# A minibinder against a YCII-related domain

## The starting interface

The starting design is a 92-residue minibinder that lays two helices against a helical stretch of its target, a YCII-related domain-containing protein from Sordariomycetes.

Starting binder: MSEEEKELRRKKLKIKFDEYVAKQAKANKAYKKAKAKADKTGSEKDKKEAKRLNSEAQKLEMEVEQLFILLAQSPKSKDPKIEKLADKFLNQ

Target: MALRLRHFATALQRPSASPISSSTVARTSTYFRRTMASSNVPTPAPGKFEWLVVVPDKPGMKAKRLEVRPQHFAGLAKHLEAGAMKTGGAYFHTKPDNDDPTTWDFAGSTIVIEAASKEEIVEMLNADIYASSGVWDVENAQILPAKFAFRKL

A model of the two together, with the target as the first chain:
């Protein structure tokens, strides 16, 4: 959960005078901490980055989503084996209050993916049965490069 | 459990996962066939059979999800609930 802990770092050193601004120093320190990877978030492989992906479902596709969901899991297994998918699941328009997926108000999928580019992620999404079955609206997916500050098990 | 033992259990769980994906696909195909027949005939006998097959397919879907969750576990996890769930599939 990356809370926006980002304070815009400033690079000003304090030689003197007025402290410069404490915001300047604070921003520099905060930036340094944010750009130094936390020890509990592995550094991506060379040339790769982590991406926050939110893929909405197309309207009316709940029944199809449930129908092909086991095949969707089968397709995801190789990405887990490869270490490319760091977390993922469904998101909803309203919070579920039971354990019966047939009653849930699915809105889409959210995934954290390690990949070299947005284009690689679009190809990965389009290869999923949720895309070929018409469940995912890949054209309207949000695919954002991200720096995650922590990952708890 | 040693790293080697954990890797062997994970390989066994992957085999189970693939088996259950195939079982679920067969169950869903049987359900679709029965559903189409029930839709055509409208008979209560056919509706009851389609409902039975749907329940079986849904149970297998849940089990595929459970196996996926087991495969997604960190190798360092020692959660007893996860081990009990794994034993459900490995001791069949």
């Amino acid at each position: 959960m990356a809370l926006r802990l980002r304070h815009f770092a400033t690079a000003l050193q304090r030689p003197s005078a007025s402290p410069i601004s404490s915001s300047t120093v604070a921003r520099t320190s905060t930036y340094f901490r944010r750009t130094m990877a936390s020890s509990n978030v592995p550094t991506p492989a060379p040339g790769k980055f982590e991406w926050l992906v939110v893929v909405p479902d197309k309207p009316g596709m709940k029944a199809k989503r449930l129908e092909v969901r086991p095949q969707h899991f089968a397709g995801l297994a190789k990405h887990l084996e490869a270490g490319a998918m760091k977390t993922g699941g469904a998101y909803f328009h309203t919070k579920p209050d039971n354990d019966d997926p047939t009653t849930w108000d699915f809105a889409g999928s959210t995934i954290v993916i390690e990949a070299a580019s947005k284009e690689e992620i679009v190809e990965m999404l389009n290869a999923d049965i949720y895309a070929s079955s018409g469940v995912w609206d890949v054209e309207n997916a949000q695919i954002l490069p991200a720096k995650f500050a922590f990952r708890k098990l | 459990m040693s790293e080697e033992e954990k890797e062997l259990r994970r390989k066994k769980l992957k085999i189970k996962f693939d088996e259950y994906v195939a079982k679920q696909a067969k169950a869903n195909k049987a359900y679709k066939k029965a559903k189409a027949k029930a839709d055509k005939t409208g008979s209560e006998k056919d509706k009851k059979e389609a409902k039975r097959l749907n329940s079986e397919a849904q149970k297998l879907e849940m089990e595929v999800e459970q196996l996926f969750i087991l495969l997604a576990q960190s190798p360092k996890s020692k959660d007893p609930k996860i081990e009990k769930l794994a034993d459900k599939f490995l001791n069949q």

From the binder's first helix, Phe17 rests on target Phe73, Ala74 and Ala77, Val21 on Ala74, and Gln24 on Pro70, while Arg10 and Lys32 form salt bridges with target Glu81 and Glu67. From the second, Glu61 and Glu65 pair with target Arg69, Val64 meets Pro70 and Phe73, Phe68 covers Phe73, Leu76 and Leu80, and Ala72 touches Leu80.

Every structure and outcome here is a computed prediction, not a laboratory measurement. Each round mutates the incumbent, the leading binder at that point, and is compared with it.

## Around target Pro70 and Phe73

Q: Is Gln24→Arg bad news for binding?

A: Yes, predicted binding suffers. Gln24 lies against target Pro70, whereas Arg24 only grazes it and the binder adopts a different pose. The longer side chain may not fit the original arrangement.

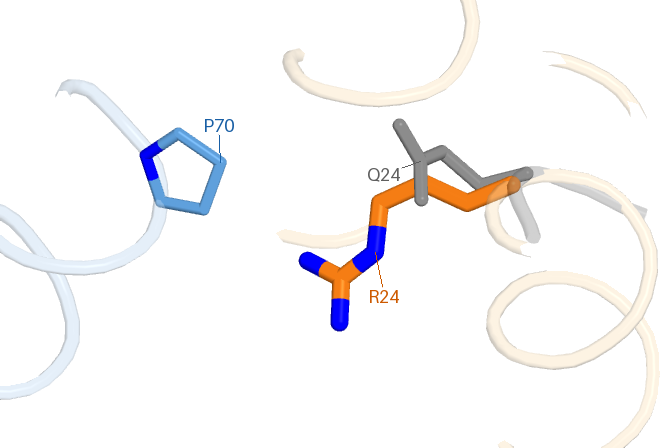
Gln24→Arg beside target Pro70, with the old binder laid onto the new pose; in close-ups the old side chain is gray, the new one orange and target residues blue. Here and below, any dashes link polar atoms that lie close in one sampled model; the text goes by what most predictions agree on, which may be fewer bonds.

Q: Do Asn28→Lys and Phe68→Tyr enhance binding?

A: No, predicted binding is greatly diminished, and no reliable pose emerges. Asn28 has no steady contact to lose, but Phe68 covers target Phe73, Leu76 and Leu80. A hydroxyl could be costly on that nonpolar patch, though the mutations cannot be separated.

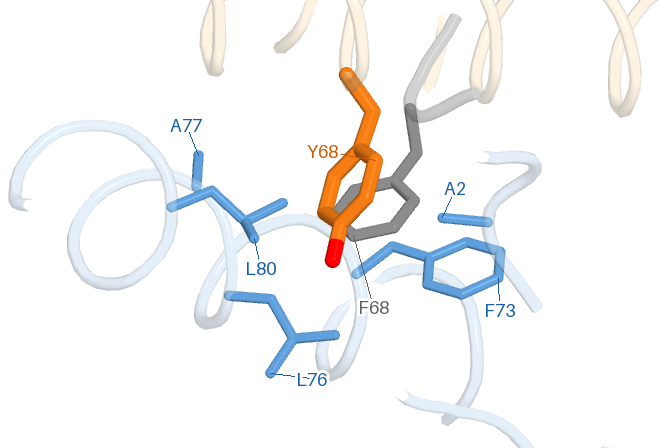
Phe68→Tyr with target Phe73, Leu76, Ala77 and Leu80.

Q: Is the Glu65→Met variant a poorer binder than the incumbent?

A: Yes, it is predicted to be far poorer, with no dependable placement. Glu65 pairs with target Arg69 and leans on Phe73. Methionine cannot form the salt bridge, so this lone mutation suggests that the negative charge matters.

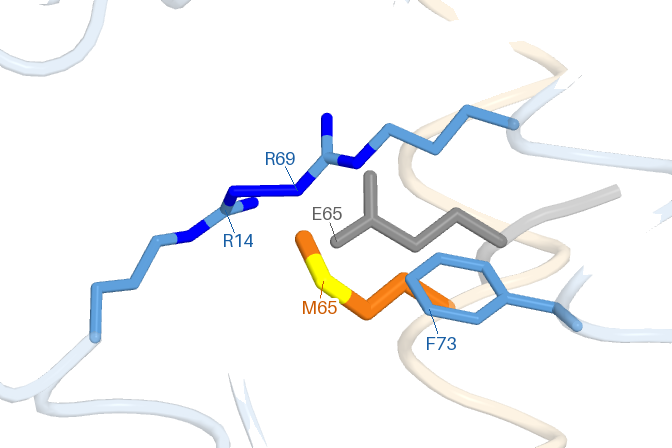
Glu65→Met with target Arg69 and Phe73.

Q: Are Asn28→His and Glu61→Met favourable together?

A: They are predicted to be about neutral. Unlike Asn28, His28 touches target Glu67 and hydrogen-bonds to it. Met61 keeps the contact with Pro70 but gives up the salt bridge to Arg69. Gain and loss may cancel, and the starting design remains the incumbent.

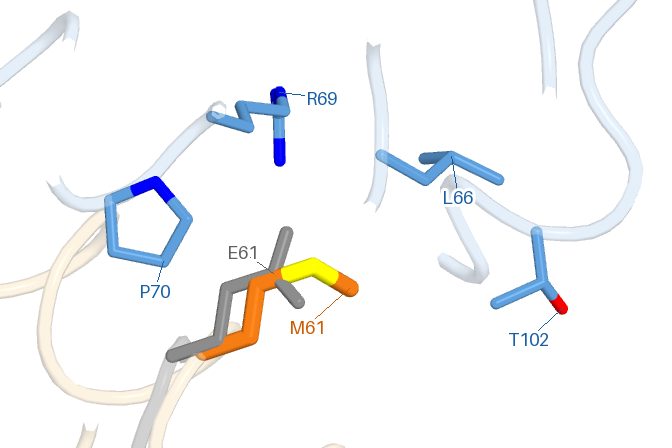
Glu61→Met with target Leu66, Arg69, Pro70 and Thr102.

Q: Do Gln24→Arg, Ala25→Ile and Met62→Lys spell trouble?

A: No, predicted binding hardly moves. Arg24 stays on target Pro70 this time, and Ile25 reaches Gln71, where alanine has no steady contact. Position 62 engages nothing either way. Binder Glu61 slips off Pro70, perhaps offsetting the gain, and the set is dropped.

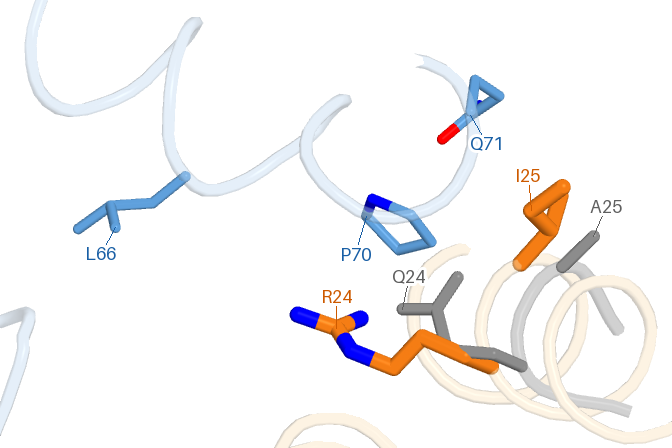
Gln24→Arg and Ala25→Ile with target Leu66, Pro70 and Gln71.

Q: Is binding enhanced by Ala25→Ile with Glu61→Met?

A: Yes, the prediction improves, and both mutations enter the incumbent. Ile25 again reaches target Gln71. Met61 trades the salt bridge for close contact with Arg69, Pro70 and Phe73, a surface that plausibly suits a flexible, nonpolar chain. Each mutation has already appeared in a neutral set, so the credit goes to the pair.

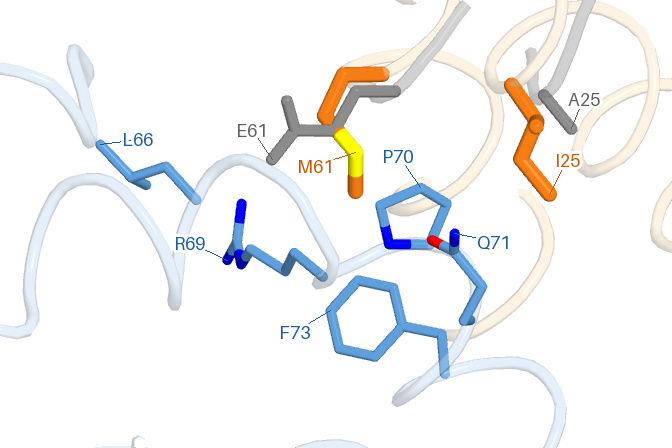
Glu61→Met and Ala25→Ile with target Arg69, Pro70, Gln71 and Phe73.

## Along the target helix, from Glu67 to Leu80

Q: Do Lys32→His, Gln58→Ser and Phe68→Arg make a poorer binder?

A: Yes, a far poorer one in the prediction, which cannot place it reliably. In the incumbent, Lys32 pairs with target Glu67, Gln58 brushes Thr102, and Phe68 covers Phe73, Leu76, Ala77 and Leu80. Putting a charge on that greasy patch is a likely cost, as is replacing the lysine of a salt bridge.

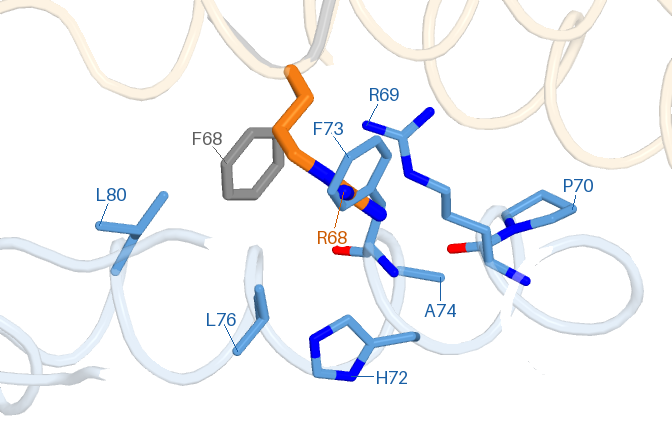
Phe68→Arg laid onto the earlier design's pose, with target Phe73, Leu76 and Leu80.

Q: Is the combination of Asn28→Asp, Val64→Phe and Glu65→Asp favourable?

A: It is computed to be roughly neutral and is not kept. Asp28, like asparagine, only skims target Glu67. Phe64 adds Pro70 to valine's contact with Phe73, but the pose shifts and binder Met61 loses both. Asp65 leaves Phe73 yet keeps the salt bridge to Arg69, suggesting that charge matters more than length here.

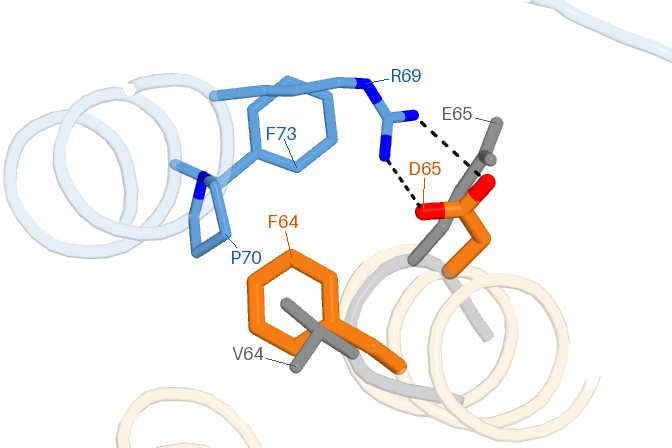
Glu65→Asp and Val64→Phe with target Arg69, Pro70 and Phe73.

Q: With Ile25 and Met61 in place, is Gln24→Arg bad news?

A: No, predicted binding rises, and Arg24 joins the incumbent. It keeps glutamine's contact with target Pro70, while binder Glu65 now nestles against Arg69 as well as pairing with it. These small changes hardly explain the gain. The same mutation hurts the starting design, so its value depends on its surroundings.

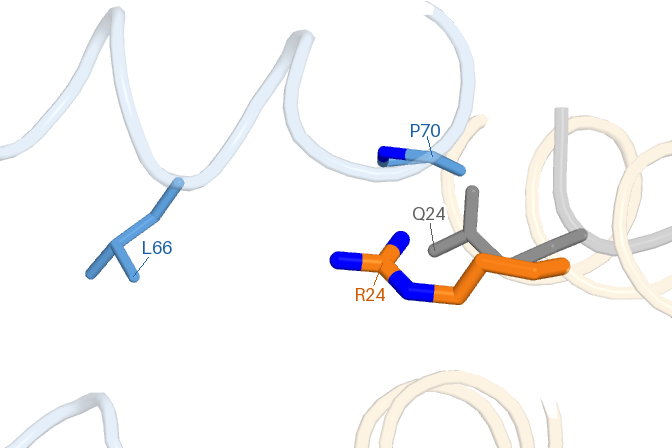
Gln24→Arg with target Leu66 and Pro70.

Q: Do Val21→Asp, Ile25→Gln and Asn28→Tyr enhance binding?

A: No, predicted binding is diminished, and the pose differs. Val21 sits on target Pro70 and Ile25 on Gln71, but neither polar replacement holds a steady contact. Tyr28 merely brushes Glu67, as asparagine does. The first helix probably needs these nonpolar footholds.

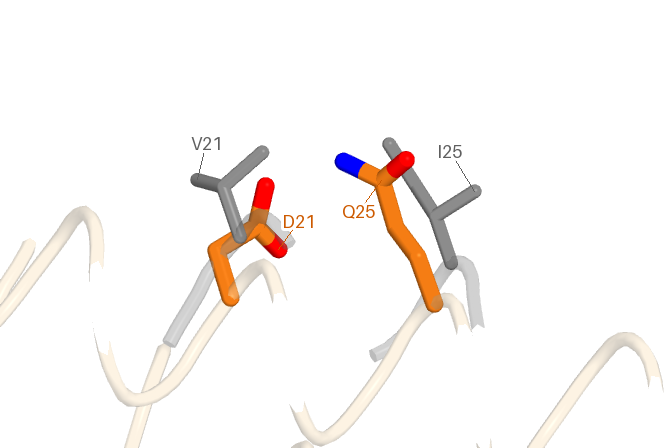
Val21→Asp and Ile25→Gln, with the old binder laid onto the new pose and no target residue close enough to draw.

Q: Is the variant with Val21→Leu, Phe68→Tyr and Ser74→Ala a poorer binder?

A: Yes, it is predicted to be much poorer, with no trustworthy pose. Ser74, in a binder loop, only grazes target Leu153. The likelier causes are extra bulk where Val21 meets Pro70, or the hydroxyl again added to Phe68 on its nonpolar patch.

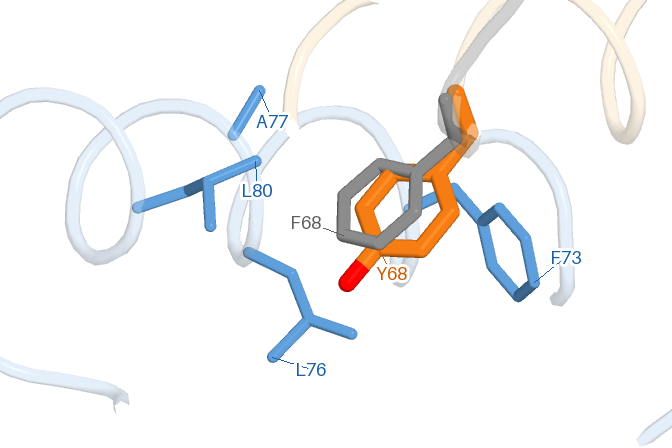
Phe68→Tyr laid onto the earlier design's pose, with target Phe73, Leu76, Ala77 and Leu80.

Q: Are Val21→Ile and Leu71→Lys favourable changes?

A: No, they are predicted to be strongly unfavourable, leaving the binder's position uncertain. Isoleucine may crowd target Pro70, where valine fits. Leu71 scarcely reaches target Leu80, but lysine would bring a charge near that nonpolar residue. Either could be responsible.

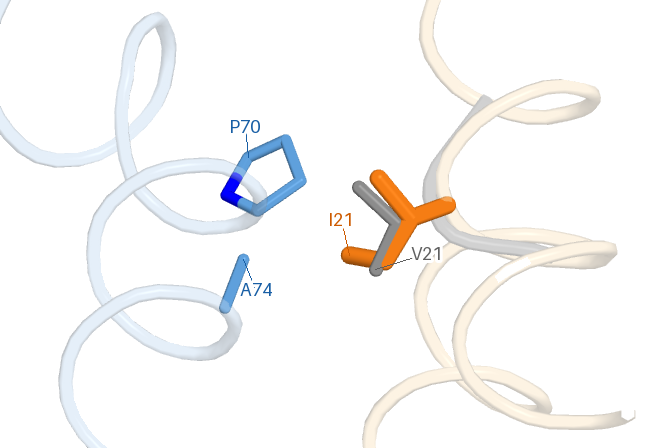
Val21→Ile laid onto the earlier design's pose, with target Pro70 and Ala74.

## Target Arg69 and its neighbours

Q: Are Glu65→Arg and Ala72→Met bad news?

A: Yes, predicted binding suffers badly, and no convincing pose is found. Arginine replaces the acidic partner of target Arg69 with a like charge, which probably repels it. Methionine may also be too large where Ala72 meets target Leu80.

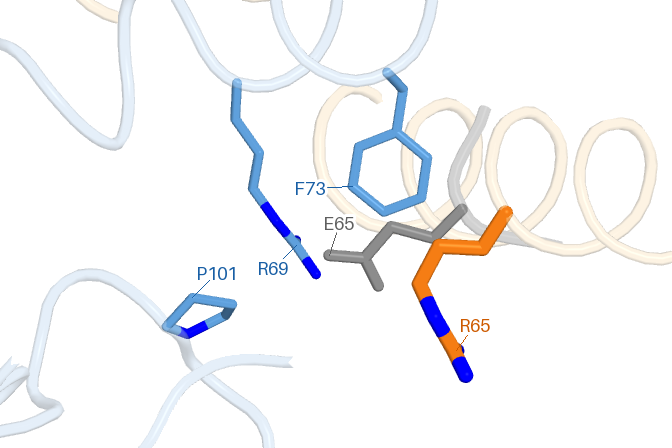
Glu65→Arg with target Arg69, Phe73 and Pro101.

Q: Is binding enhanced by Ile25→Leu and Met61→Leu?

A: No, it falls sharply in the prediction. Leu25 still meets target Gln71, and Leu61 still meets Arg69 and Pro70, but the pose shifts. Binder Val64 gains Pro70, while Phe17 leaves Ala77 and Ala72 leaves Leu80. Side-chain shape may set the binder's angle, though these contacts do not fully explain so large a drop.

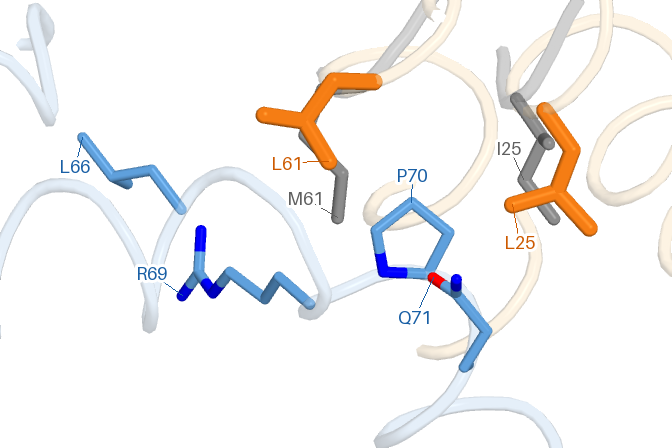
Met61→Leu and Ile25→Leu with target Leu66, Arg69, Pro70 and Gln71.

## Target Leu66, the Asp99–Asp100 loop and the central helix

Q: Do Asn28→Tyr, Gln58→Asn and Met62→Lys make a poorer binder?

A: No, a better one is predicted, and all three enter the incumbent. Tyr28 lies on target Leu66 and Glu67, where asparagine only skims Glu67. Asn58 exchanges glutamine's contact with Thr102 for a hydrogen bond to Asp100, and Lys62 pairs with Asp99, where methionine has no steady partner.

As the pose shifts, binder Tyr31 meets Thr102 and Asn54 hydrogen-bonds to Asp100, while Phe17 leaves Ala77 and Glu65 lies less snugly against Arg69. Hydrogen-bond donors and a positive charge plausibly suit this acidic loop. Tyr28 and Lys62 have each appeared before without a gain, so no single mutation earns the credit.

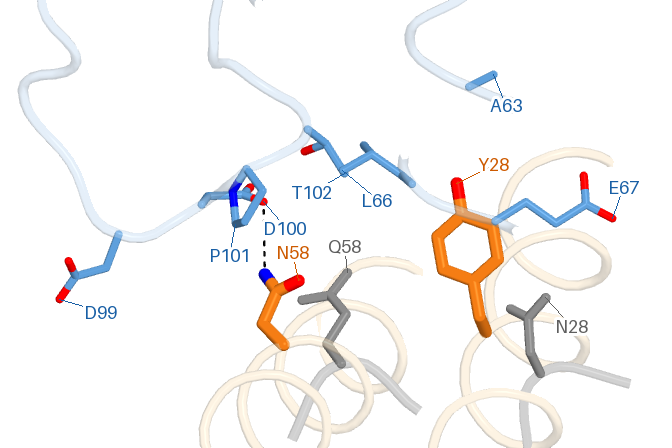
Gln58→Asn and Asn28→Tyr with target Leu66, Glu67, Asp100 and Thr102.

Q: Are Phe17→Ile and Glu65→Lys favourable?

A: No, the prediction is unfavourable. Ile17 keeps target Ala74 but loses Phe73. Lys65 still touches Phe73, yet sets a positive charge beside Arg69 in place of the salt bridge. Binder Lys32 also parts from Glu67. New contacts from binder Lys14 to Glu81 and Leu71 to Ala77 apparently fail to compensate.

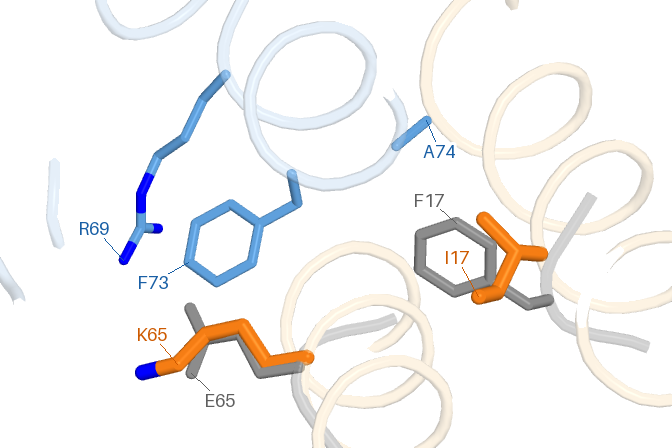
Glu65→Lys and Phe17→Ile with target Arg69, Phe73 and Ala74.

Q: Is Met61→Gln with Phe68→Tyr bad news?

A: Yes, predicted binding declines. Gln61 retains target Arg69 but loses methionine's contacts with Pro70 and Phe73. Tyr68 keeps all of phenylalanine's partners, so the ring can fit. Any cost of its hydroxyl remains an inference, since this mutation is never tested alone.

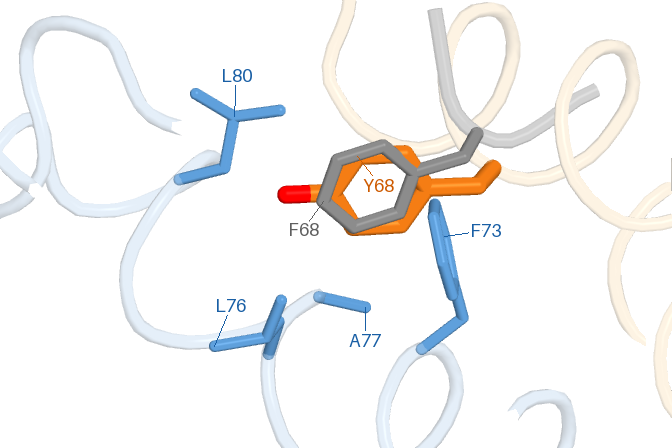
Phe68→Tyr with target Phe73, Leu76, Ala77 and Leu80.

Q: Do Arg24→Met and Tyr28→Lys enhance binding?

A: No, predicted binding is greatly diminished. In the incumbent, Arg24 hydrogen-bonds to the backbone of target Leu66; Met24 cannot, though it stays on Pro70. Lys28 only skims Leu66 and Glu67, which tyrosine covers. Binder Val21 moves from Pro70 to Ala74, Tyr31 leaves Thr102, and Asn54 releases Asp100. The two original residues probably help brace this end of the interface.

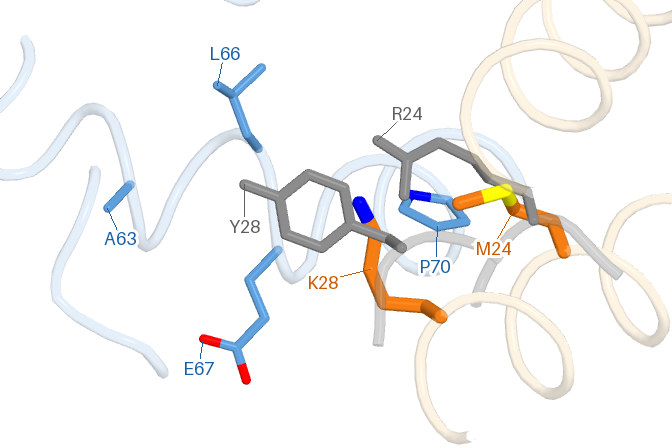
Tyr28→Lys and Arg24→Met with target Leu66, Glu67 and Pro70.

## What the target wants

The best design carries Gln24→Arg, Ala25→Ile, Asn28→Tyr, Gln58→Asn, Glu61→Met and Met62→Lys. It is predicted to bind far better than the start, with a confidently modelled interface.

Final binder: MSEEEKELRRKKLKIKFDEYVAKRIKAYKAYKKAKAKADKTGSEKDKKEAKRLNSEANKLMKEVEQLFILLAQSPKSKDPKIEKLADKFLNQ

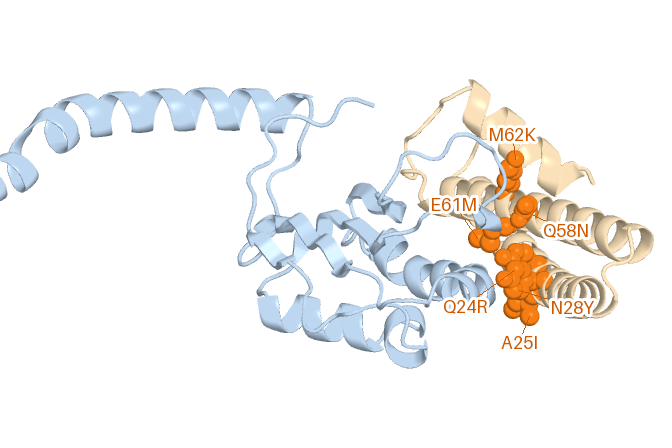
The final complex, with the target pale blue, the binder pale orange and side chains that differ from the start as orange spheres.

The predictions favour a nonpolar centre: binder Phe17 and Phe68 around target Phe73, Ala72 against Leu80, Val21 and Met61 on Pro70, and Ile25 on Gln71. Beside it they favour an acid at binder position 65 for target Arg69, the clearest requirement, and Lys32 opposite Glu67.

With that centre in place, they favour Arg24 reaching the backbone of target Leu66, and aromatic Tyr28 and Tyr31 on Leu66 and Thr102. The target's acidic loop suits binder Asn54 and Asn58 as donors to Asp100, and Lys62 as a partner for Asp99.

They disfavour a neutral or positive residue at position 65. Less certainly, because these mutations come in groups, they disfavour polar replacements at 21, 25, 61 and 68, extra bulk at 21 and 72, lysine at 28, and even leucine at 25 and 61 together.